# Nanobody variants against the acyl-coenzyme A thioesterase THEM4

The target is acyl-coenzyme A thioesterase THEM4 from Chloroflexota.

Target sequence: MTSTPPDAAGGFGESGIDPTLFEQYCFGCGRHNPIGLHLGFARDGDGDDAGVVAYYTPRREDQGFPEVMHGGLLSLLLDEAMGWAMYADRLFAVTAKMELRYRRPVGVESTLTIRARITRQRGRRIEAEATITDEHGVPLVDANALFIRMSPDAEARALASFRASGAA

Starting nanobody, numbered sequentially rather than by an antibody scheme: EVQLQASGGGLVQPGGSLRLSCAASGIISRFSGMSWYRQAPGKQREVVATITRRGSTNYQDSVEGRFTISRDMAKNTVYLQMNSLKPEDTAVYFCNAETLFGPPKDYWGQGTQVTVSS

This is the structural model for those sequences.
């Protein structure tokens, strides 16, 4: 067991999301964004209930109050993870609503585990949840959200856009 | 290398039905999604229906309620049941498979012609 979790999709092997999908400028997952978070995601669990997992160590540049990660960036981590829980299963959707509960302050320089999964699908409405936990598994922030699935052509264009960015 | 083999096209009258099949040479549960596309003469190829690894389906508005995408995991085959066919459904239909995990893979079958005319 390594002492440092992977910080990129390539470090997850076959369970990792295709690393070429991260060759773009998204603030959350884009490798080309020089000030972004550079999140990588992998499958979390097996079977039909599987979600995604990422690890992130907040930098001093991520602070809100001194030594504490900005609450807005915590919401970004959760939104990104829920998005990838859908994208990893070829579901492309737009966030309609997100609700967060900030349970504990999140210190910088302590590695976080971010997990997300789809909880319900009804037609084009997709519900998801995500959590951020510390190295001991203690819940720090929770989220749930409603997403609206894109049309089939919009989904295909979204995926092509990610791939085209990686190919460039 | 996975190969996709589409079949089942043909000539049918308006209101008729056809069932397209897309047989894969590999295990389809490894794909993140499989889709049917169509292309009419002089038009851009468009997505008709998608089915994800977990069975979630998505349909173009013009076919929803008339077409059904499904799969048989044991036969590694994806189907498109097309009911209540209209002249505007006339096109070459293509199947596609793709993955979002591991090395990127994007596979296309040969087209099968569907013609709806009286």

Every structure and effect here is computed, and none has experimental confirmation.

## 1. R54F/L100F

The starting nanobody is our first reference, the design to beat. Its CDR2 Arg54 salt-bridges target Asp89 and hydrogen-bonds to the Asp48 and Ala50 backbones. CDR3 Leu100 rests against target Leu21, Ala88 and Leu159, with a backbone bond to Asp18.

Predicted affinity drops sharply, and no reliable complex emerges. Losing the charge at 54, adding bulk at 100, or both could be responsible.

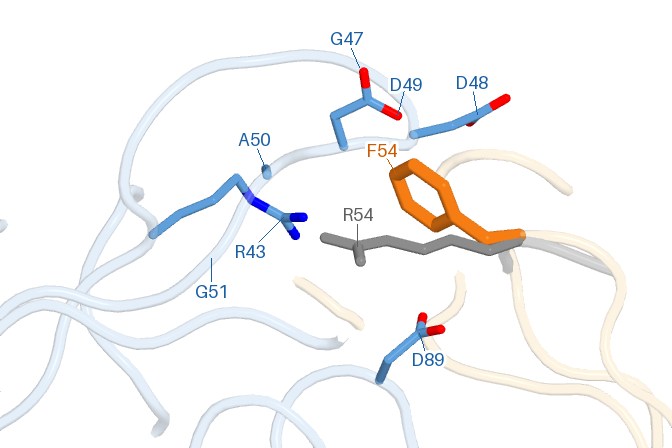
R54F overlaid near target Asp48, Ala50 and Asp89, with the old side chain gray, the new one orange and target residues blue. In every panel, a dashed line is a polar contact in that particular model; the text follows the consensus of the predictions, so the two can differ.

## 2. R53Y/L100E

Binder Arg53 in CDR2 sits near the like-charged target Arg43, while Leu100 occupies its hydrophobic patch.

Placed in the reference, these substitutions shift predicted binding very unfavorably, leaving the pose uncertain. A carboxylate among nonpolar groups plausibly costs more than any relief of repulsion at 53.

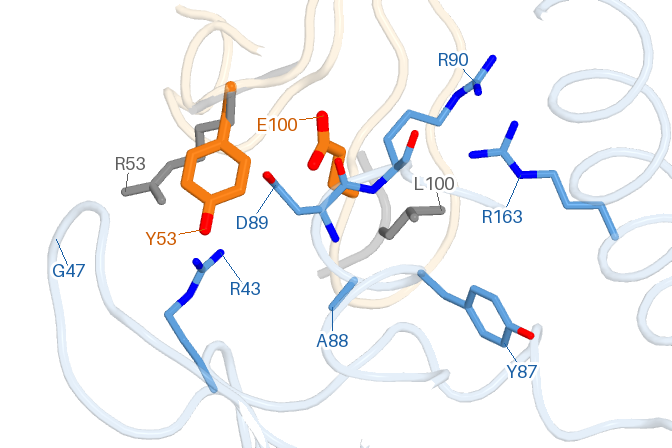
R53Y/L100E overlaid near target Arg43, Ala88 and Arg90.

## 3. T52G/E98Y

Binder Thr52 in CDR2 contacts target Asp89 and Leu91. CDR3 Glu98 forms salt bridges with target Arg90 and Arg163.

Modelled affinity worsens greatly, with no dependable docking. Tyrosine cannot replace those charge pairs and glycine has no side chain to pack, so either could hurt.

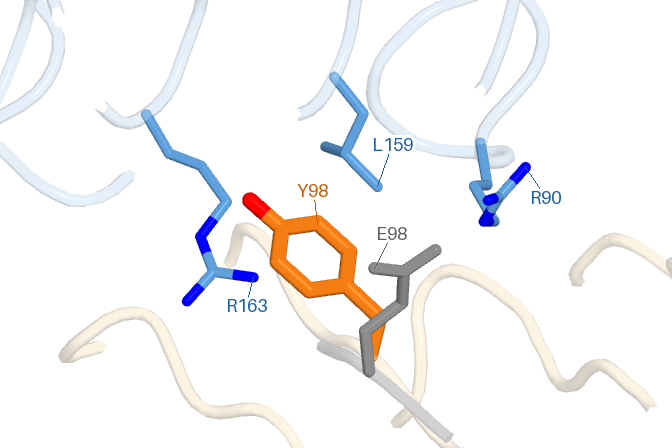
E98Y beside target Arg90, Leu159 and Arg163.

## 4. S32L/E98N

CDR1 Ser32 only grazes target Ala88, Asp89 and Arg90, and Glu98 again gives up its arginine-paired charge.

The variant's predicted affinity comes out far behind the reference, without a trustworthy pose. This second neutral replacement suggests that 98 needs an acid, though leucine may also crowd position 32.

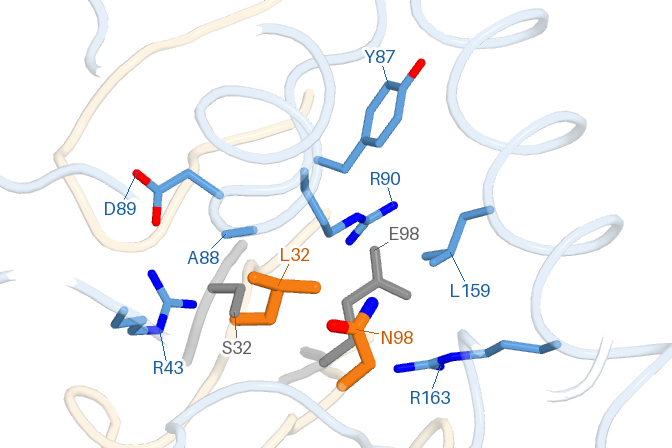
S32L/E98N near target Ala88, Asp89, Arg90 and Arg163.

## 5. R54Y/G102M

Binder Arg54 pairs with target Asp89, and CDR3 Gly102 makes a backbone hydrogen bond with target Gly16.

This binder is predicted to be much weaker and cannot be placed reliably. Tyrosine forfeits the salt bridge, and methionine may restrict a turn that suits glycine.

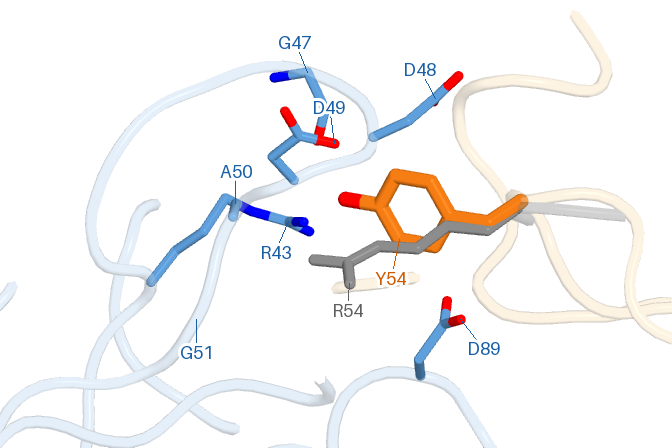
R54Y overlaid near target Asp48, Ala50 and Asp89.

## 6. R53N/P103T

Binder Arg53 lies close to target Arg43, while CDR3 Pro103 has no consistent target contact.

Predicted affinity goes up, and this variant becomes the reference. Neither new residue holds a steady contact. Binder Tyr59 gains a backbone hydrogen bond to target Arg124, while Thr52, Leu100 and Phe101 lose contact with target Leu91, Leu21 and Ala88, respectively. Less charge repulsion is a plausible reason, but a more adaptable CDR3 could contribute.

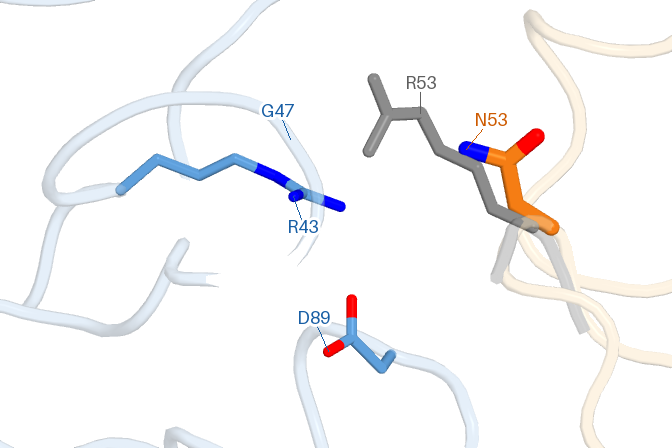
R53N near target Arg43, Gly47 and Asp89.

## 7. R54I/Y59W

Binder Arg54 still pairs with target Asp89, and CDR2 Tyr59 bonds to target Arg124 through its backbone.

Together, the substitutions move computed binding strongly downward, and no convincing pose remains. Tryptophan could in principle keep a backbone bond, which makes the lost charge the likelier culprit.

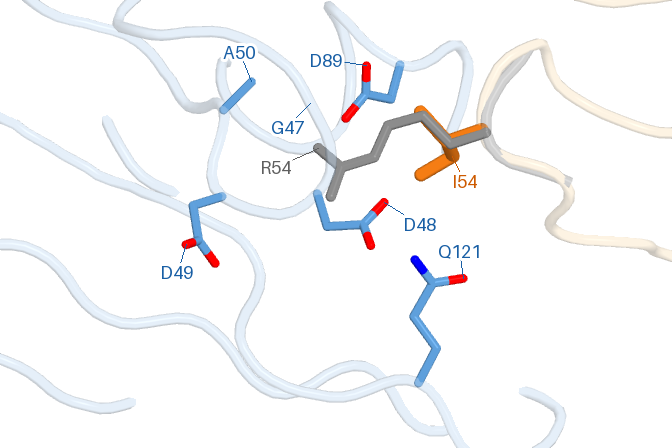
R54I overlaid near target Asp48 and Asp89.

## 8. R54P/T57V

Here Arg54, the partner of target Asp89, changes alongside CDR2 Thr57, whose backbone bonds to target Arg149.

Expected affinity falls a long way, and the binding mode is unresolved. Proline removes the charge and may distort CDR2, though valine's effect cannot be separated out.

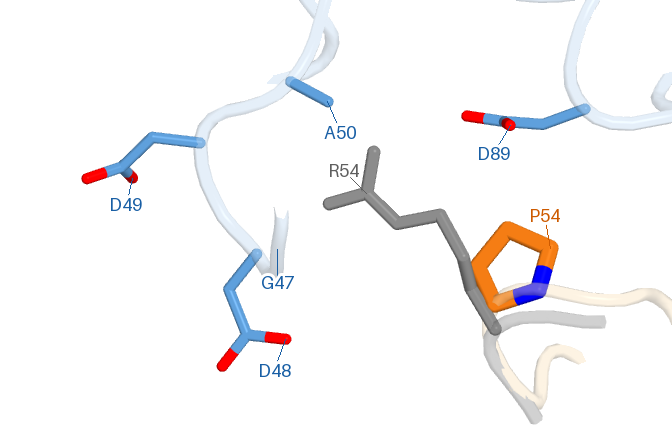
R54P overlaid near target Asp48, Ala50 and Asp89.

## 9. T103S/P104S

In CDR3, Thr103 makes no lasting contact, and Pro104 only brushes target Arg163.

Predicted affinity comes out ahead, so both serines enter the reference. Ser103 just reaches target Asp18. Ser104 packs against target Asp18 and Leu21, with a backbone hydrogen bond to Asp18 and another bond to Arg163. Binder Gly102 also regains its bond to target Gly16. Replacing proline supplies a backbone NH and a hydroxyl, which probably helps, although both serines arrive together.

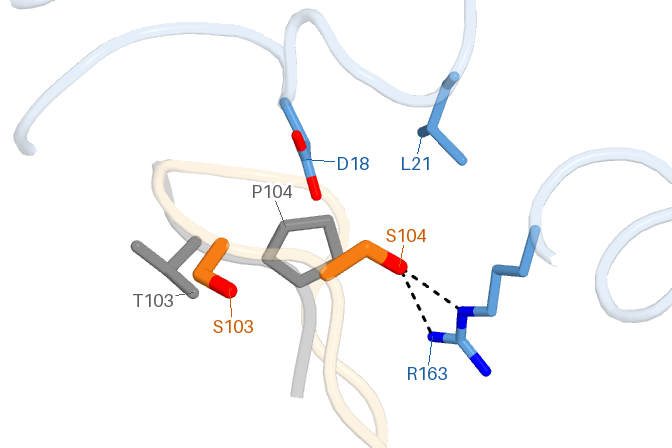
T103S/P104S beside target Asp18, Leu21 and Arg163.

## 10. R30Y/S103D

CDR1 Arg30 has no stable contact, and binder Ser103 lightly touches target Asp18.

The model gives a far weaker binder with no settled pose. Asp103 may repel Asp18, while the contacts say nothing about the effect at 30.

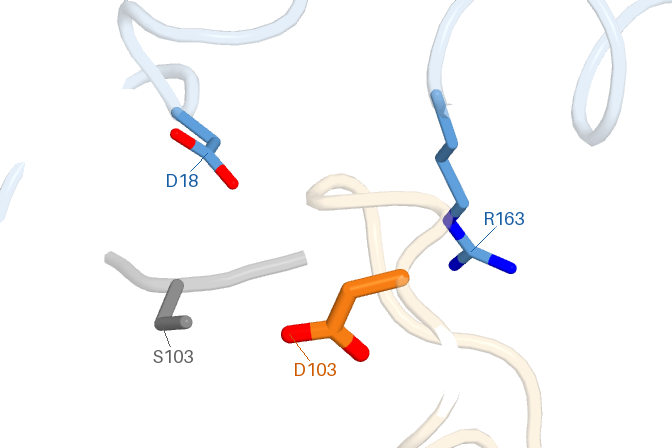
S103D overlaid near target Asp18 and Arg163.

## 11. E98D/F101D

Binder Glu98 now salt-bridges target Arg90 alone, and CDR3 Phe101 lies against target Phe12 and Gly16.

Predicted affinity rises, making this the new reference. Asp98 keeps the salt bridge and adds contact with target Leu159, so the shorter acid may fit better. Asp101 merely skims target Asp18. The contacts do not explain why losing the ring is acceptable, and neither substitution can take sole credit.

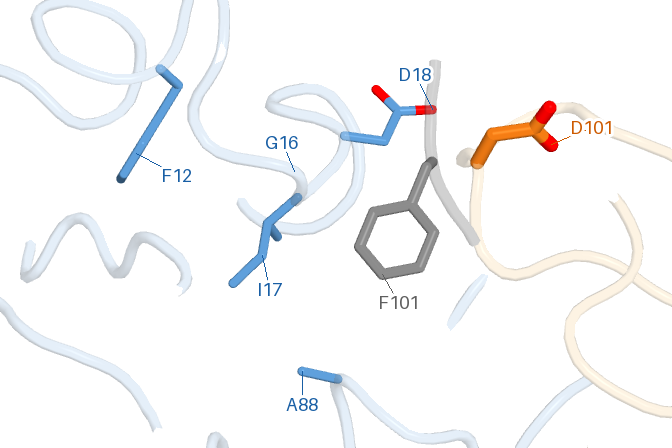
F101D near target Phe12, Gly16 and Asp18.

## 12. D101P/G102R

Binder Asp101 and Gly102 each make only glancing contact with target Asp18.

In the reference, this pair shifts modelled binding steeply for the worse. Pro101 meets target Ile17 and Ala88 and forms a backbone bond with Asp18, while Arg102 touches Gly16. Despite other added packing, binder Asn58 and Thr99 lose hydrogen bonds to target Arg124 and Arg163, and Leu100 leaves Arg90. The reshaped loop seems to gain contacts at the expense of more useful ones.

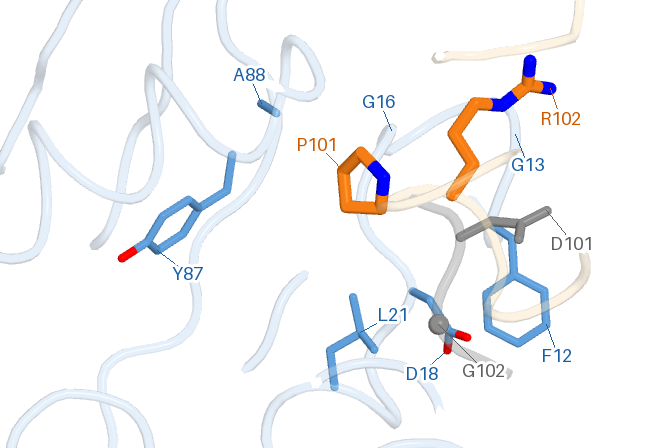
D101P/G102R near target Gly16, Asp18 and Ala88, with the old binder overlaid on the new pose.

## 13. S56L/D106Y

CDR2 Ser56 hydrogen-bonds to target Gln121 and Arg149. CDR3 Asp106 salt-bridges target Arg163.

Computed affinity worsens considerably. Leu56 only packs against Gln121, and Tyr106 brushes target Arg90 and the helix bearing Arg163. Binder Asp98 picks up Arg163 and Thr57 bonds to Gln121, but Arg54 loses its bridge to target Asp89. The new contacts apparently cannot repay the lost polar pairings.

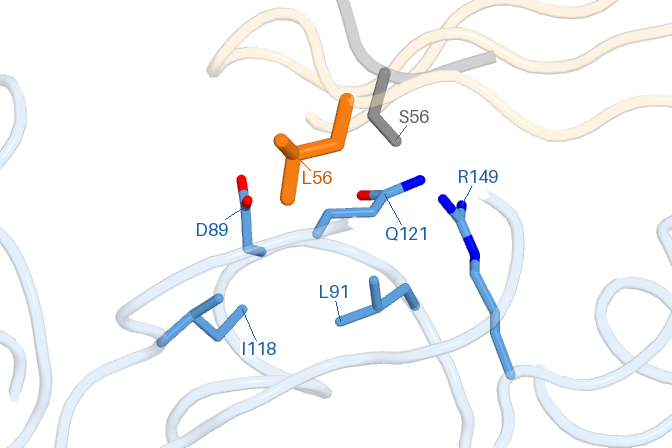
S56L beside target Gln121 and Arg149.

## 14. S32Y/L100Y

Binder Ser32 now packs against target Arg90, and Leu100 against Arg90 and Leu159.

Predicted affinity trails the reference by a wide margin, and the pose shifts. Tyr32 stays on Arg90, but Tyr100 moves to target Phe12, Asp18, Leu21 and Arg163. Binder Asp98 gains a bridge to Arg163, while Thr52 loses Arg90. The rings may be too large for the original arrangement.

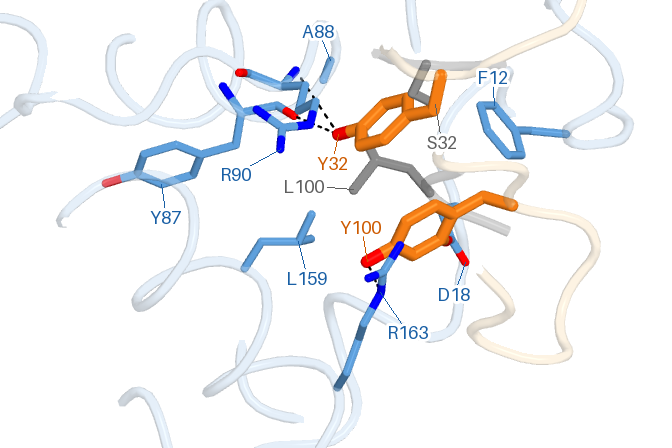
S32Y/L100Y near target Asp18, Arg90 and Leu159, with the old binder overlaid on the new pose.

## 15. S32R/T52S

Binder Ser32 and Thr52 both lean on target Arg90.

The variant is expected to bind much more weakly and has no credible pose. Arg32 would bring bulk and like charge to Arg90, while Ser52 gives up a methyl group that may aid packing.

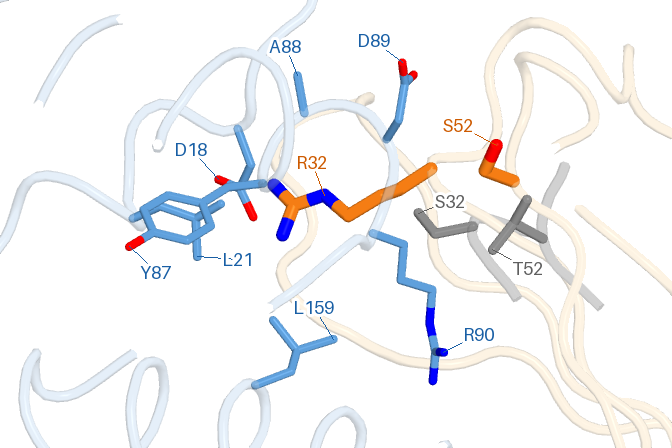
S32R/T52S near target Asp89 and Arg90.

## 16. T57Y/N58Y

Binder Thr57 bonds through its backbone to target Arg149. Its neighbor Asn58 hydrogen-bonds to target Arg124, Glu155 and the Met150 backbone, and packs against Arg149 and Pro152.

Predicted affinity is down heavily, with no reliable docking. Two large rings probably crowd this closely fitted stretch of CDR2.

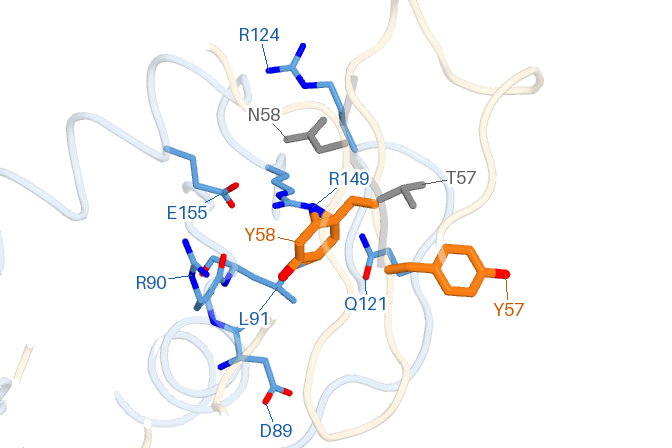
T57Y/N58Y near target Arg124, Arg149 and Glu155.

## 17. R54K/N58V

Binder Arg54 pairs with target Asp89, and Asn58 holds its bonds to target Arg124, Met150 and Glu155.

The substitutions leave predicted binding about where it was, and the reference stays. Lys54 preserves the salt bridge, although it sits near target Arg43. Val58 gives up the hydrogen bonds but packs against target Arg124, Arg149 and Pro152, while binder Leu100 loses Arg90. This suggests that charge matters at 54 and compact size at 58, though the two effects could offset each other.

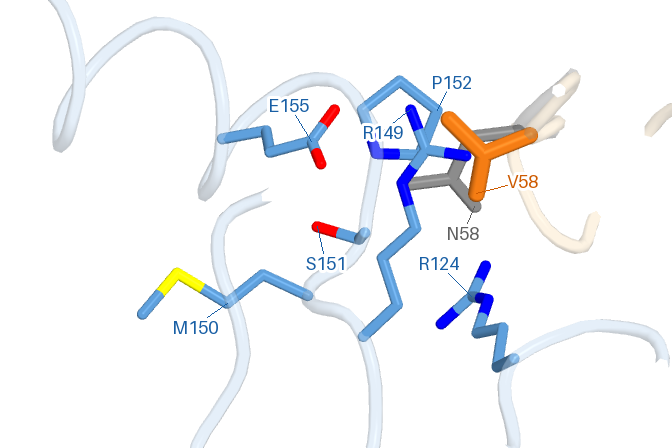
N58V beside target Arg124, Arg149 and Pro152.

## The resulting design

Variant 11 is best overall, carrying R53N/E98D/F101D/P103S/P104S relative to the start. Its predicted binding is far better, and its interface is modelled with confidence.

Final sequence: EVQLQASGGGLVQPGGSLRLSCAASGIISRFSGMSWYRQAPGKQREVVATITNRGSTNYQDSVEGRFTISRDMAKNTVYLQMNSLKPEDTAVYFCNADTLDGSSKDYWGQGTQVTVSS

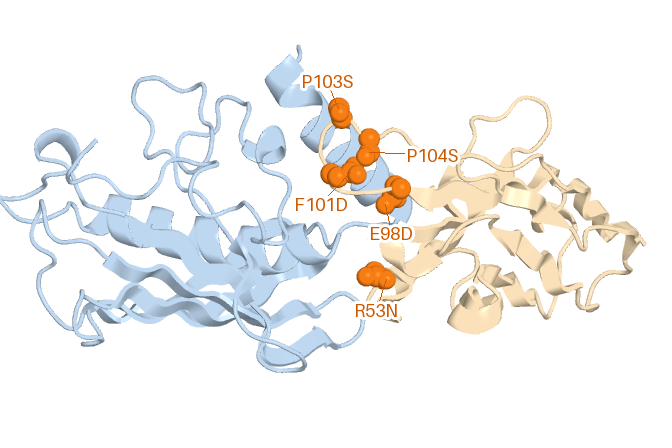
The final complex, with the target pale blue, the binder pale orange and side chains that differ from the start as orange spheres.

## What this target wants

Every variant changes two positions, so these preferences are inferences. The predictions favor matched charges: arginine or lysine at binder position 54 for target Asp89, an acid at 98 for Arg90, and aspartate at 106 for Arg163. Framework Asp61 also pairs with target Arg124, and Val47 meets Pro152 and Asp153, but neither is tested.

They also favor compact side chains. Binder Ser32 and Thr52 suit target Arg90, and Leu100 fits against Arg90 and Leu159. Ser56, Thr57 and asparagine or valine at 58 suit the surface around target Gln121, Arg124 and Arg149. Neutral Asn53 and serines at 103 and 104 accompany predicted gains, as does Asp101, for unclear reasons.

The predictions argue against neutralizing 54 or 98, adding bulk at 32, 56 to 58, 100 or 102, and placing an acid at 100 or 103.